# Shaping a nanobody against UPF0102 protein CO173_00725

The target is UPF0102 protein CO173_00725, from the Parcubacteria group; the sequence shown may be one domain of it.

Target sequence: MDLRRIFGNKAEDLTAKYLQNKGLKIIAKQYRSRFGEIDLIALDGSEVVFVEVKARKTSDFGFPEESVTASKIEKIIAVGDKFLKEKNWLLKPWRIDVVAITFGKTELEFNHIEGVGE

The binder is a 124-residue nanobody, numbered sequentially along its chain rather than by an antibody scheme.

Starting design: QVQLQESGGGLVQAGGSLRLSCAASEHPSSRYRLGWFRQAPGKEREFVAAIPSYGDYTYYADSVKGRFTISRDNAKRTQYLQMSSLKPEDTAVYYCAAFNNSRRRGDPESNEYWGQGTQVTVSS

Backbone model:
Amino acid sequence: MDLRRIFGNKAEDLTAKYLQNKGLKIIAKQYRSRFGEIDLIALDGSEVVFVEVKARKTSDFGFPEESVTASKIEKIIAVGDKFLKEKNWLLKPWRIDVVAITFGKTELEFNHIEGVGE
Amino acid sequence: QVQLQESGGGLVQAGGSLRLSCAASEHPSSRYRLGWFRQAPGKEREFVAAIPSYGDYTYYADSVKGRFTISRDNAKRTQYLQMSSLKPEDTAVYYCAAFNNSRRRGDPESNEYWGQGTQVTVSS
């Protein structure tokens, strides 16, 4: 059994449950275009949320905001544009969120950062 | 701040073609879509076409689909609207725009920039 594969798959599933418990509706997982992939897409009311999941086994440092490179942001936007086009959602409001999940020995910690940018 | 300047408007016969250009003082971020809106006298401003500033998924209003083509040249910070098979009902002031429907933490304000408009008049 490859713990890294289970770790990655589990991180996305756990994040989906976490966001659902916060009132978001998950509407897509691992959505792809030629520009890349978005881990999760959710609705927060009328707002579309493109979610980047970051998973770690242990971390005691870092700022509350998990960094996402400008290059990754641009890829998420390009993939999200395909999703918005397919839904005919030109004017629908949207944002990019990061959810960092840390697997501790006995507990999970989530850090949800809404509306990240460059 | 991004400043937008349209050019290429004018008088044209029905069935004719016209190409509008819109130059930007600086490239807006990848979150913005570039686009065109138009407003006829006594009517509300309406959407015409949009293209992302990065990527290639274009949008068109049903009334112009198949007749108008939006494009961009990022090196020149310029977007274009090629208008063909023009009809008198296309007569309007055309505004280029850069608009952004995204929300970013700490972003207080304006998600749109507008040009001053260029007149297109299609005679019958």

The site on the target includes a helix bearing Asp81 and Lys85, a loop with Leu90 and Leu91, a strand with Trp94, and the chain's tail. Every structure and binding effect here is a computational prediction, not a laboratory measurement. Each candidate is built from the best design so far and compared with it.

## 1. Asn101 to Tyr, Arg103 to Asn

In CDR3, Asn101 rests on target Leu91, Arg103 forms salt bridges with target Glu47 and Glu114, and both pair with the backbone of target Trp94. What happens when both change?

Prediction: Binding is much weaker, with no reliable pose. Neutral Asn cannot form those salt bridges, a plausible cost, though Tyr may contribute.

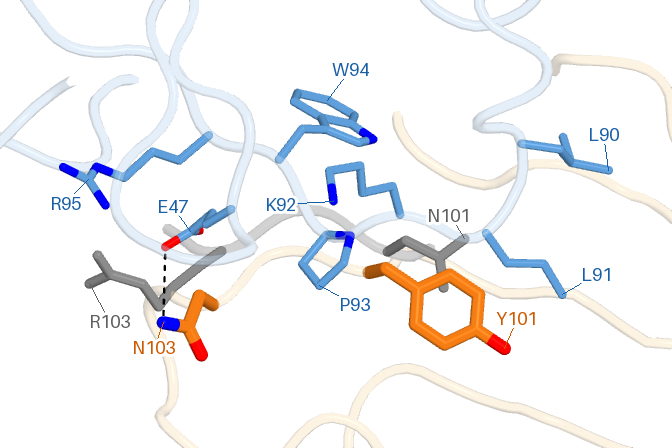
Asn101 to Tyr and Arg103 to Asn near target Glu47, Leu91 and Trp94, with old side chains gray, new ones orange and target residues blue. These views use one predicted model apiece and draw its polar contacts as dashes; the text counts only contacts that most of the models share.

## 2. Phe99 to Tyr, Arg105 to Tyr

Phe99 lies against target Leu90 and Leu91, while Arg105 makes a backbone hydrogen bond with target Gly115. How do tyrosines fare in these CDR3 positions?

Prediction: The modelled interaction gets far weaker, and its geometry is uncertain. A hydroxyl may sit poorly among leucines, but neither swap is tested alone.

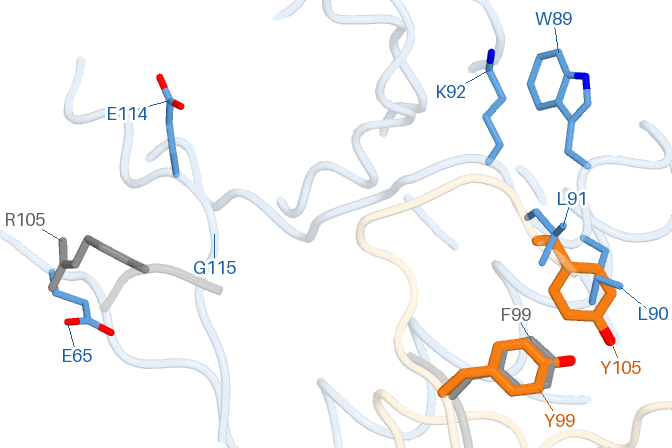
Phe99 to Tyr and Arg105 to Tyr, overlaid on the earlier pose, near target Leu90, Leu91 and Gly115.

## 3. Asn101 to Val, Arg103 to Ala

These residues again start beside target Leu91, Trp94, Glu47 and Glu114. Do small nonpolar side chains suit them?

Prediction: The pair is predicted to be strongly deleterious, with no dependable placement. As in candidate 1, the positive charge facing the glutamates is removed, a possible shared cause.

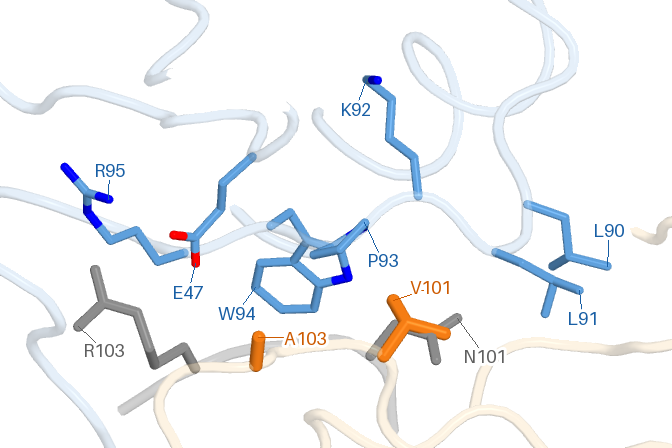
Asn101 to Val and Arg103 to Ala near target Glu47, Leu91 and Trp94.

## 4. Tyr57 to Gln, Asn101 to Val

Tyr57 in CDR2 covers target Phe35, Asp81, Lys82 and Lys85; Asn101 touches target Leu91 and Trp94. What follows from swapping both?

Prediction: This candidate is predicted to bind much worse and has no clear pose. Gln may not replace the ring's broad surface, although Val101 could also be responsible.

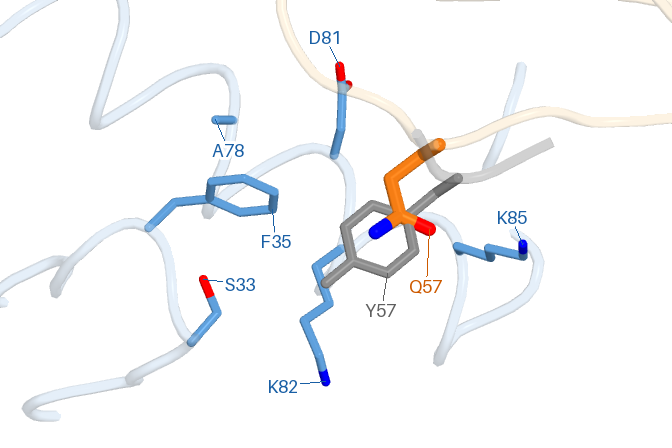
Tyr57 to Gln near target Phe35, Asp81, Lys82 and Lys85.

## 5. Ser29 to Thr, Tyr59 to Val

Ser29 in CDR1 grazes target Glu118. Tyr59 in CDR2 hydrogen-bonds to the backbone of target Lys85 and leans on that residue and target Leu90. Do branched side chains fit?

Prediction: Predicted binding is far weaker, with the docking unresolved. Val has neither Tyr's reach nor its hydroxyl, making it the likelier cause.

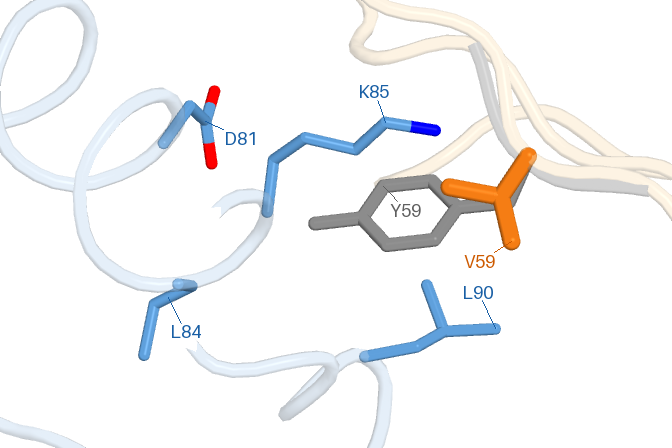
Tyr59 to Val, overlaid on the earlier pose, near target Lys85 and Leu90.

## 6. Pro52 to Lys, Asp56 to Leu

In CDR2, Pro52 only brushes target Asp81, and Asp56 forms a salt bridge with target Arg34. What does rearranging the charges do?

Prediction: The modelled interaction weakens sharply, and no trustworthy pose emerges. Leu forfeits the salt bridge, and Lys may be too long here despite complementing the aspartate's charge.

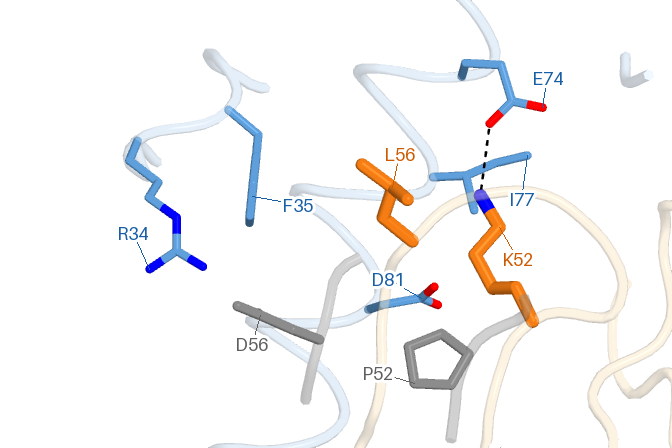
Pro52 to Lys and Asp56 to Leu near target Arg34 and Asp81.

## 7. Arg31 to Lys, Thr58 to Ala

Arg31 in CDR1 rests on target Trp94 and hydrogen-bonds to the backbone of target Val116. Thr58 in CDR2 bonds through its backbone to target Lys85. Do modest swaps matter?

Prediction: The design is predicted to bind far worse, its position uncertain. Lys keeps the charge but lacks Arg's flat guanidinium group, which may matter beside Trp; Ala58's share is unknown.

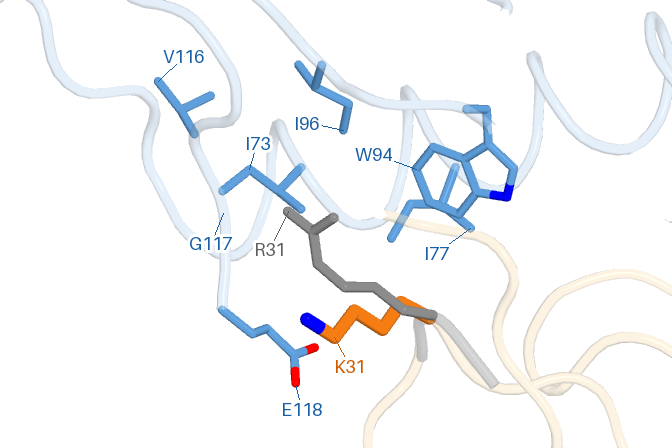
Arg31 to Lys near target Trp94 and Val116.

## 8. Ser29 to Val, Arg104 to Leu

Ser29 scarcely reaches target Glu118, and Arg104 in CDR3 lies on target Gly117. How does the target's tail receive hydrophobic neighbours?

Prediction: These swaps are predicted to be highly deleterious, leaving no convincing pose. The acidic tail may prefer polar partners, but such light contacts explain little.

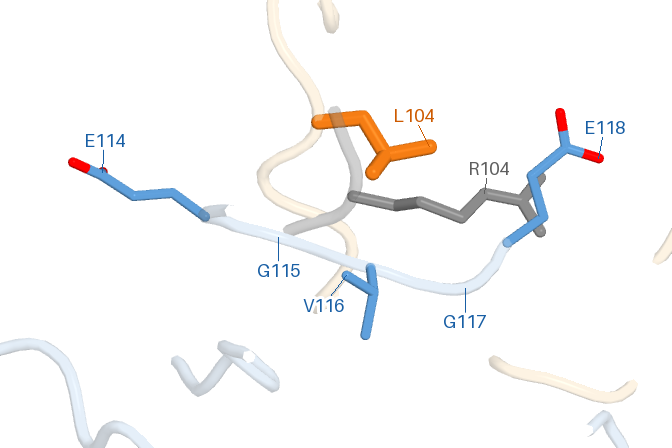
Arg104 to Leu near target Glu114, Gly117 and Glu118.

## 9. Tyr54 to Leu, Ser102 to Thr

Tyr54 in CDR2 skims target Glu74 and Asp81, while Ser102 in CDR3 sits against target Trp94. What comes of reshaping both?

Prediction: Predicted binding is weaker, though less drastically, and the pose is unsettled. Losing a hydroxyl near the acids or adding a methyl beside Trp could each be the reason.

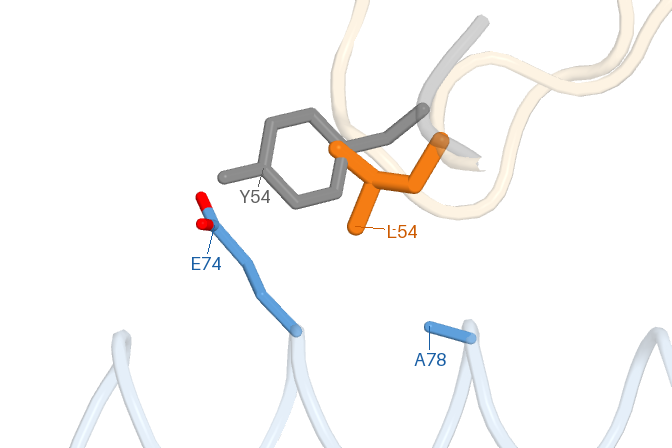
Tyr54 to Leu near target Glu74 and Ala78.

## 10. Ser30 to Arg, Pro52 to Asn

Ser30 in CDR1 makes only glancing contact with target Glu74 and Ile77, as Pro52 does with target Asp81. What do larger polar residues do here?

Prediction: The candidate is predicted to bind much better and becomes the best design so far. Arg30 lies against target Glu74 and forms a salt bridge with it. Asn52 nestles against target Asp81 and hydrogen-bonds to it, and binder Tyr54 gains a hydrogen bond to the backbone of target Glu74. A cation and a compact donor probably complement this acidic helix face, though their shares cannot be separated.

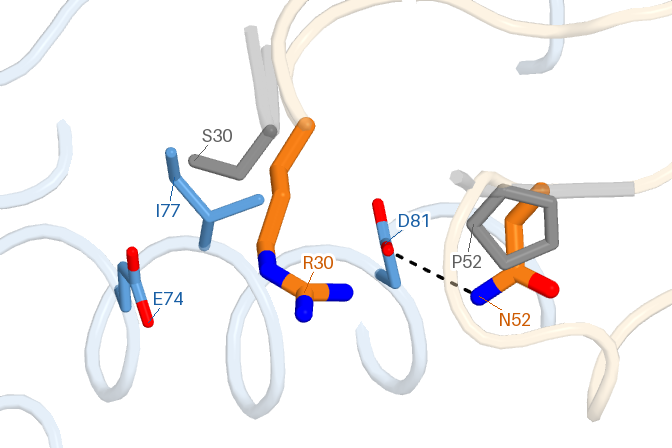
Ser30 to Arg and Pro52 to Asn near target Glu74, Ile77 and Asp81.

## 11. Arg31 to Gln, Tyr54 to Trp, Tyr57 to Gly

Arg31 contacts target Trp94 and Val116 and now forms a salt bridge with target Glu118. Tyr54 meets target Glu74 and Ala78; Tyr57 covers target Asp81, Lys82 and Lys85. What if all three change?

Prediction: The modelled interaction gets much weaker, with no well-defined arrangement. A charge, a hydroxyl and a packing ring disappear together, and any could matter.

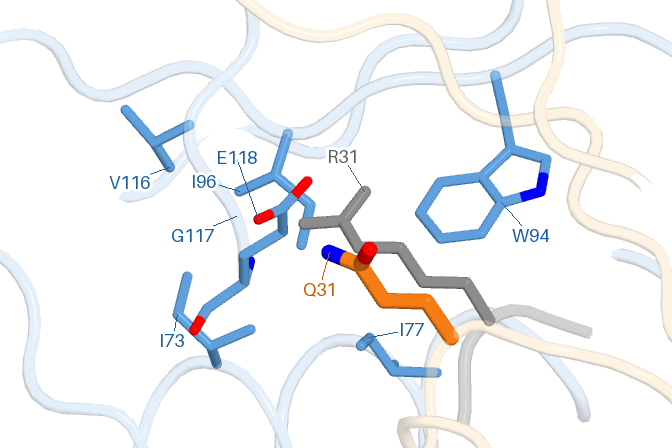
Arg31 to Gln near target Trp94, Val116 and Glu118.

## 12. Ala50 to Gly, Arg103 to Tyr

Ala50 in CDR2 touches target Leu90. Arg103 pairs with target Glu47, Glu114 and Trp94, but also lies against the like-charged target Arg95. Is an uncharged ring preferable?

Prediction: Binding is far weaker, and the placement is doubtful. The salt bridges may outweigh any repulsion, although Gly50 also gives up a packing methyl.

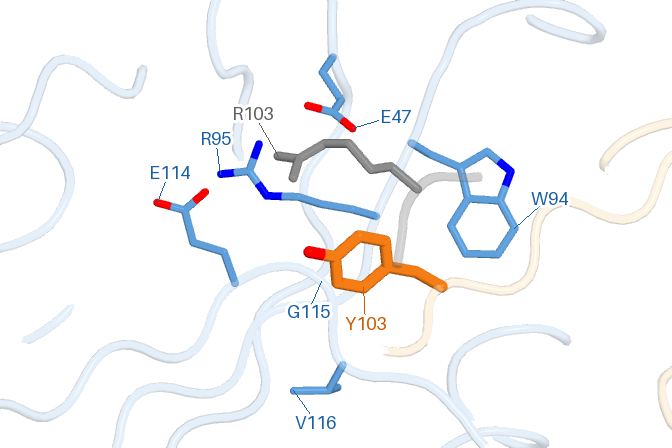
Arg103 to Tyr, overlaid on the earlier pose, near target Glu47, Arg95 and Glu114.

## 13. Tyr59 to Arg, Phe99 to Asp

Both rings rest on target Leu90, with Tyr59 also engaging target Lys85 and Phe99 target Leu91. Can charged residues serve?

Prediction: The design is predicted to bind much worse, without a credible pose. Burying charge against leucines is probably costly, and target Lys85 may repel Arg.

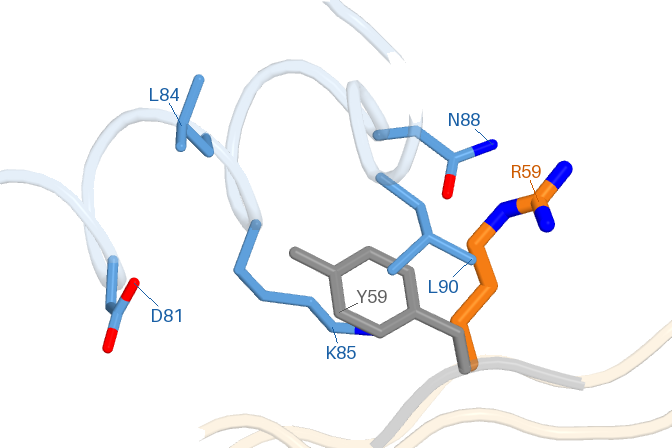
Tyr59 to Arg, overlaid on the earlier pose, near target Lys85 and Leu90.

## 14. Asn101 to Ala, Ser102 to Gly

Asn101 touches target Leu91 and pairs with the backbone of target Trp94, on which Ser102 rests. What does trimming both do?

Prediction: The swaps are predicted to be beneficial and are carried forward. Both residues now merely graze target Trp94. However, binder Asn100 gains hydrogen bonds to the backbones of target Leu90 and Lys92, and binder Arg31 settles on target Ile77. Smaller side chains may let CDR3 seat itself differently.

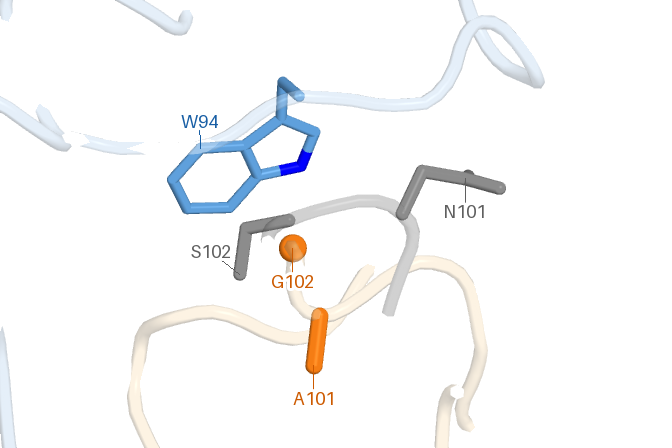
Asn101 to Ala and Ser102 to Gly beside target Trp94, with the old binder overlaid on the new pose.

## 15. Phe99 to His, Asn100 to Asp

Phe99 lies on target Leu90 and Leu91, while Asn100 hydrogen-bonds with target Leu90, Lys92 and Trp94. Are similar shapes interchangeable?

Prediction: Predicted binding is much weaker, and no pose is convincing. His is more polar than Phe, and charged Asp cannot donate side-chain hydrogen bonds to backbone carbonyls; either may hurt.

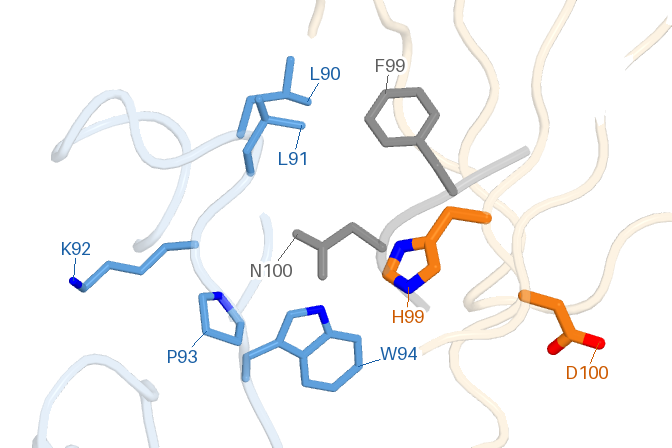
Phe99 to His and Asn100 to Asp, overlaid on the earlier pose, near target Leu90, Lys92 and Trp94.

## 16. Arg33 to Phe, Tyr54 to Ile

Arg33 in CDR1 forms a salt bridge with target Asp81 and touches target Leu90. Tyr54 bonds to the backbone of target Glu74 and rests on target Ala78. What do nonpolar replacements bring?

Prediction: The modelled interaction gets far weaker, with no firm orientation. The acidic helix loses two polar partners, which extra hydrophobic surface apparently cannot offset.

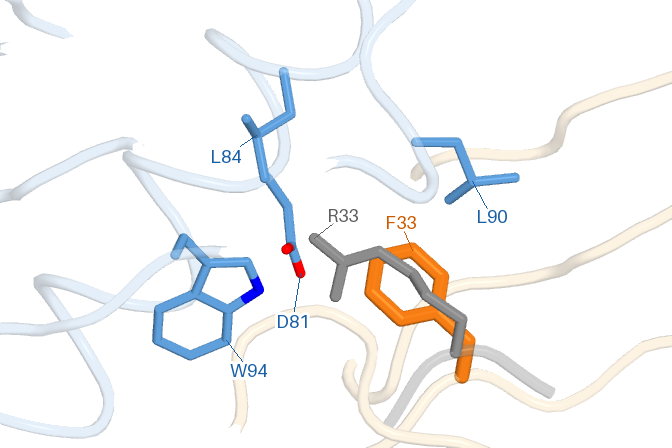
Arg33 to Phe near target Asp81 and Leu90.

## 17. Ala101 to Thr, Gly102 to Ser, Asp107 to Glu

Ala101 and Gly102 lightly brush target Trp94, and Asp107, also in CDR3, has no lasting target contact. What does enlarging all three do?

Prediction: This candidate is predicted to bind better and becomes the best design so far. Thr101 rests on target Leu91, hydrogen-bonds to the backbone of target Lys92 and restores backbone pairing with target Trp94, against which Ser102 sits again. Binder Tyr59 gains contact with target Asn88, while binder Asn100 loses its hydrogen bonds. Thr's hydroxyl, absent from the similarly shaped Val, may suit this spot, but no swap is isolated, and Glu107 still makes no steady contact.

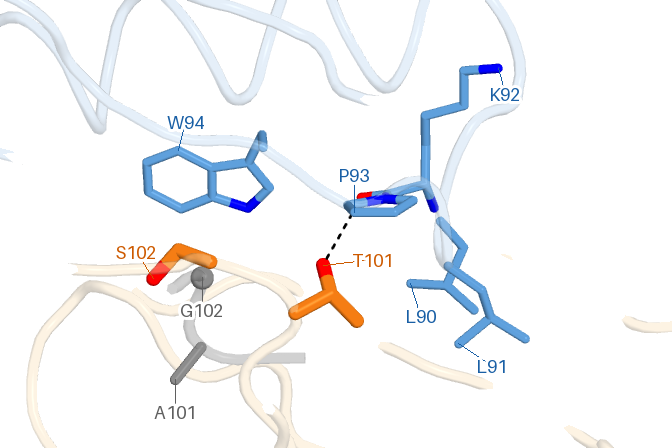
Ala101 to Thr and Gly102 to Ser near target Leu91, Lys92 and Trp94, with the old binder overlaid on the new pose.

## The resulting design

Candidate 17 is the overall best, carrying Ser30 to Arg, Pro52 to Asn, Asn101 to Thr and Asp107 to Glu. It is predicted to bind far better than the start, with a confidently modelled interface.

Final design: QVQLQESGGGLVQAGGSLRLSCAASEHPSRRYRLGWFRQAPGKEREFVAAINSYGDYTYYADSVKGRFTISRDNAKRTQYLQMSSLKPEDTAVYYCAAFNTSRRRGEPESNEYWGQGTQVTVSS

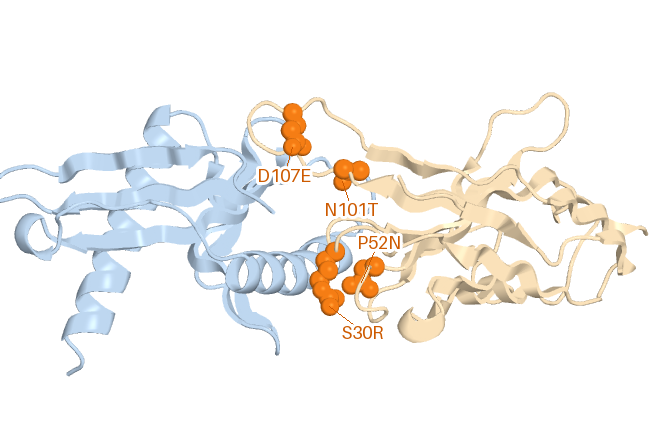
The whole final complex, with the target pale blue, the binder pale orange and side chains that differ from the start as orange spheres.

## What does this target want from a binder?

Because the swaps come in groups, single-position preferences are inferences. Facing the target's Glu74 and Asp81, the predictions favor cations and hydrogen-bond donors: binder Arg30, Arg33, Asn52 and Tyr54. Farther along that helix and over the target's Leu90 and Leu91, they favor aromatic cover from binder Tyr57, Tyr59 and Phe99, supported by framework Phe47 and by Ala50.

Along the target's Trp94 strand, they favor small residues at binder positions 101 and 102, best of all Thr and Ser. Binder Arg103 meets the target's Glu47 and Glu114, while binder Arg31, Arg104 and Arg105 contact its tail.

The predictions argue against replacing these arginines, shrinking the aromatic rings, or putting polar or charged groups against the leucines. The largest predicted gain comes where two barely engaged positions acquire polar partners and the established anchors stay in place.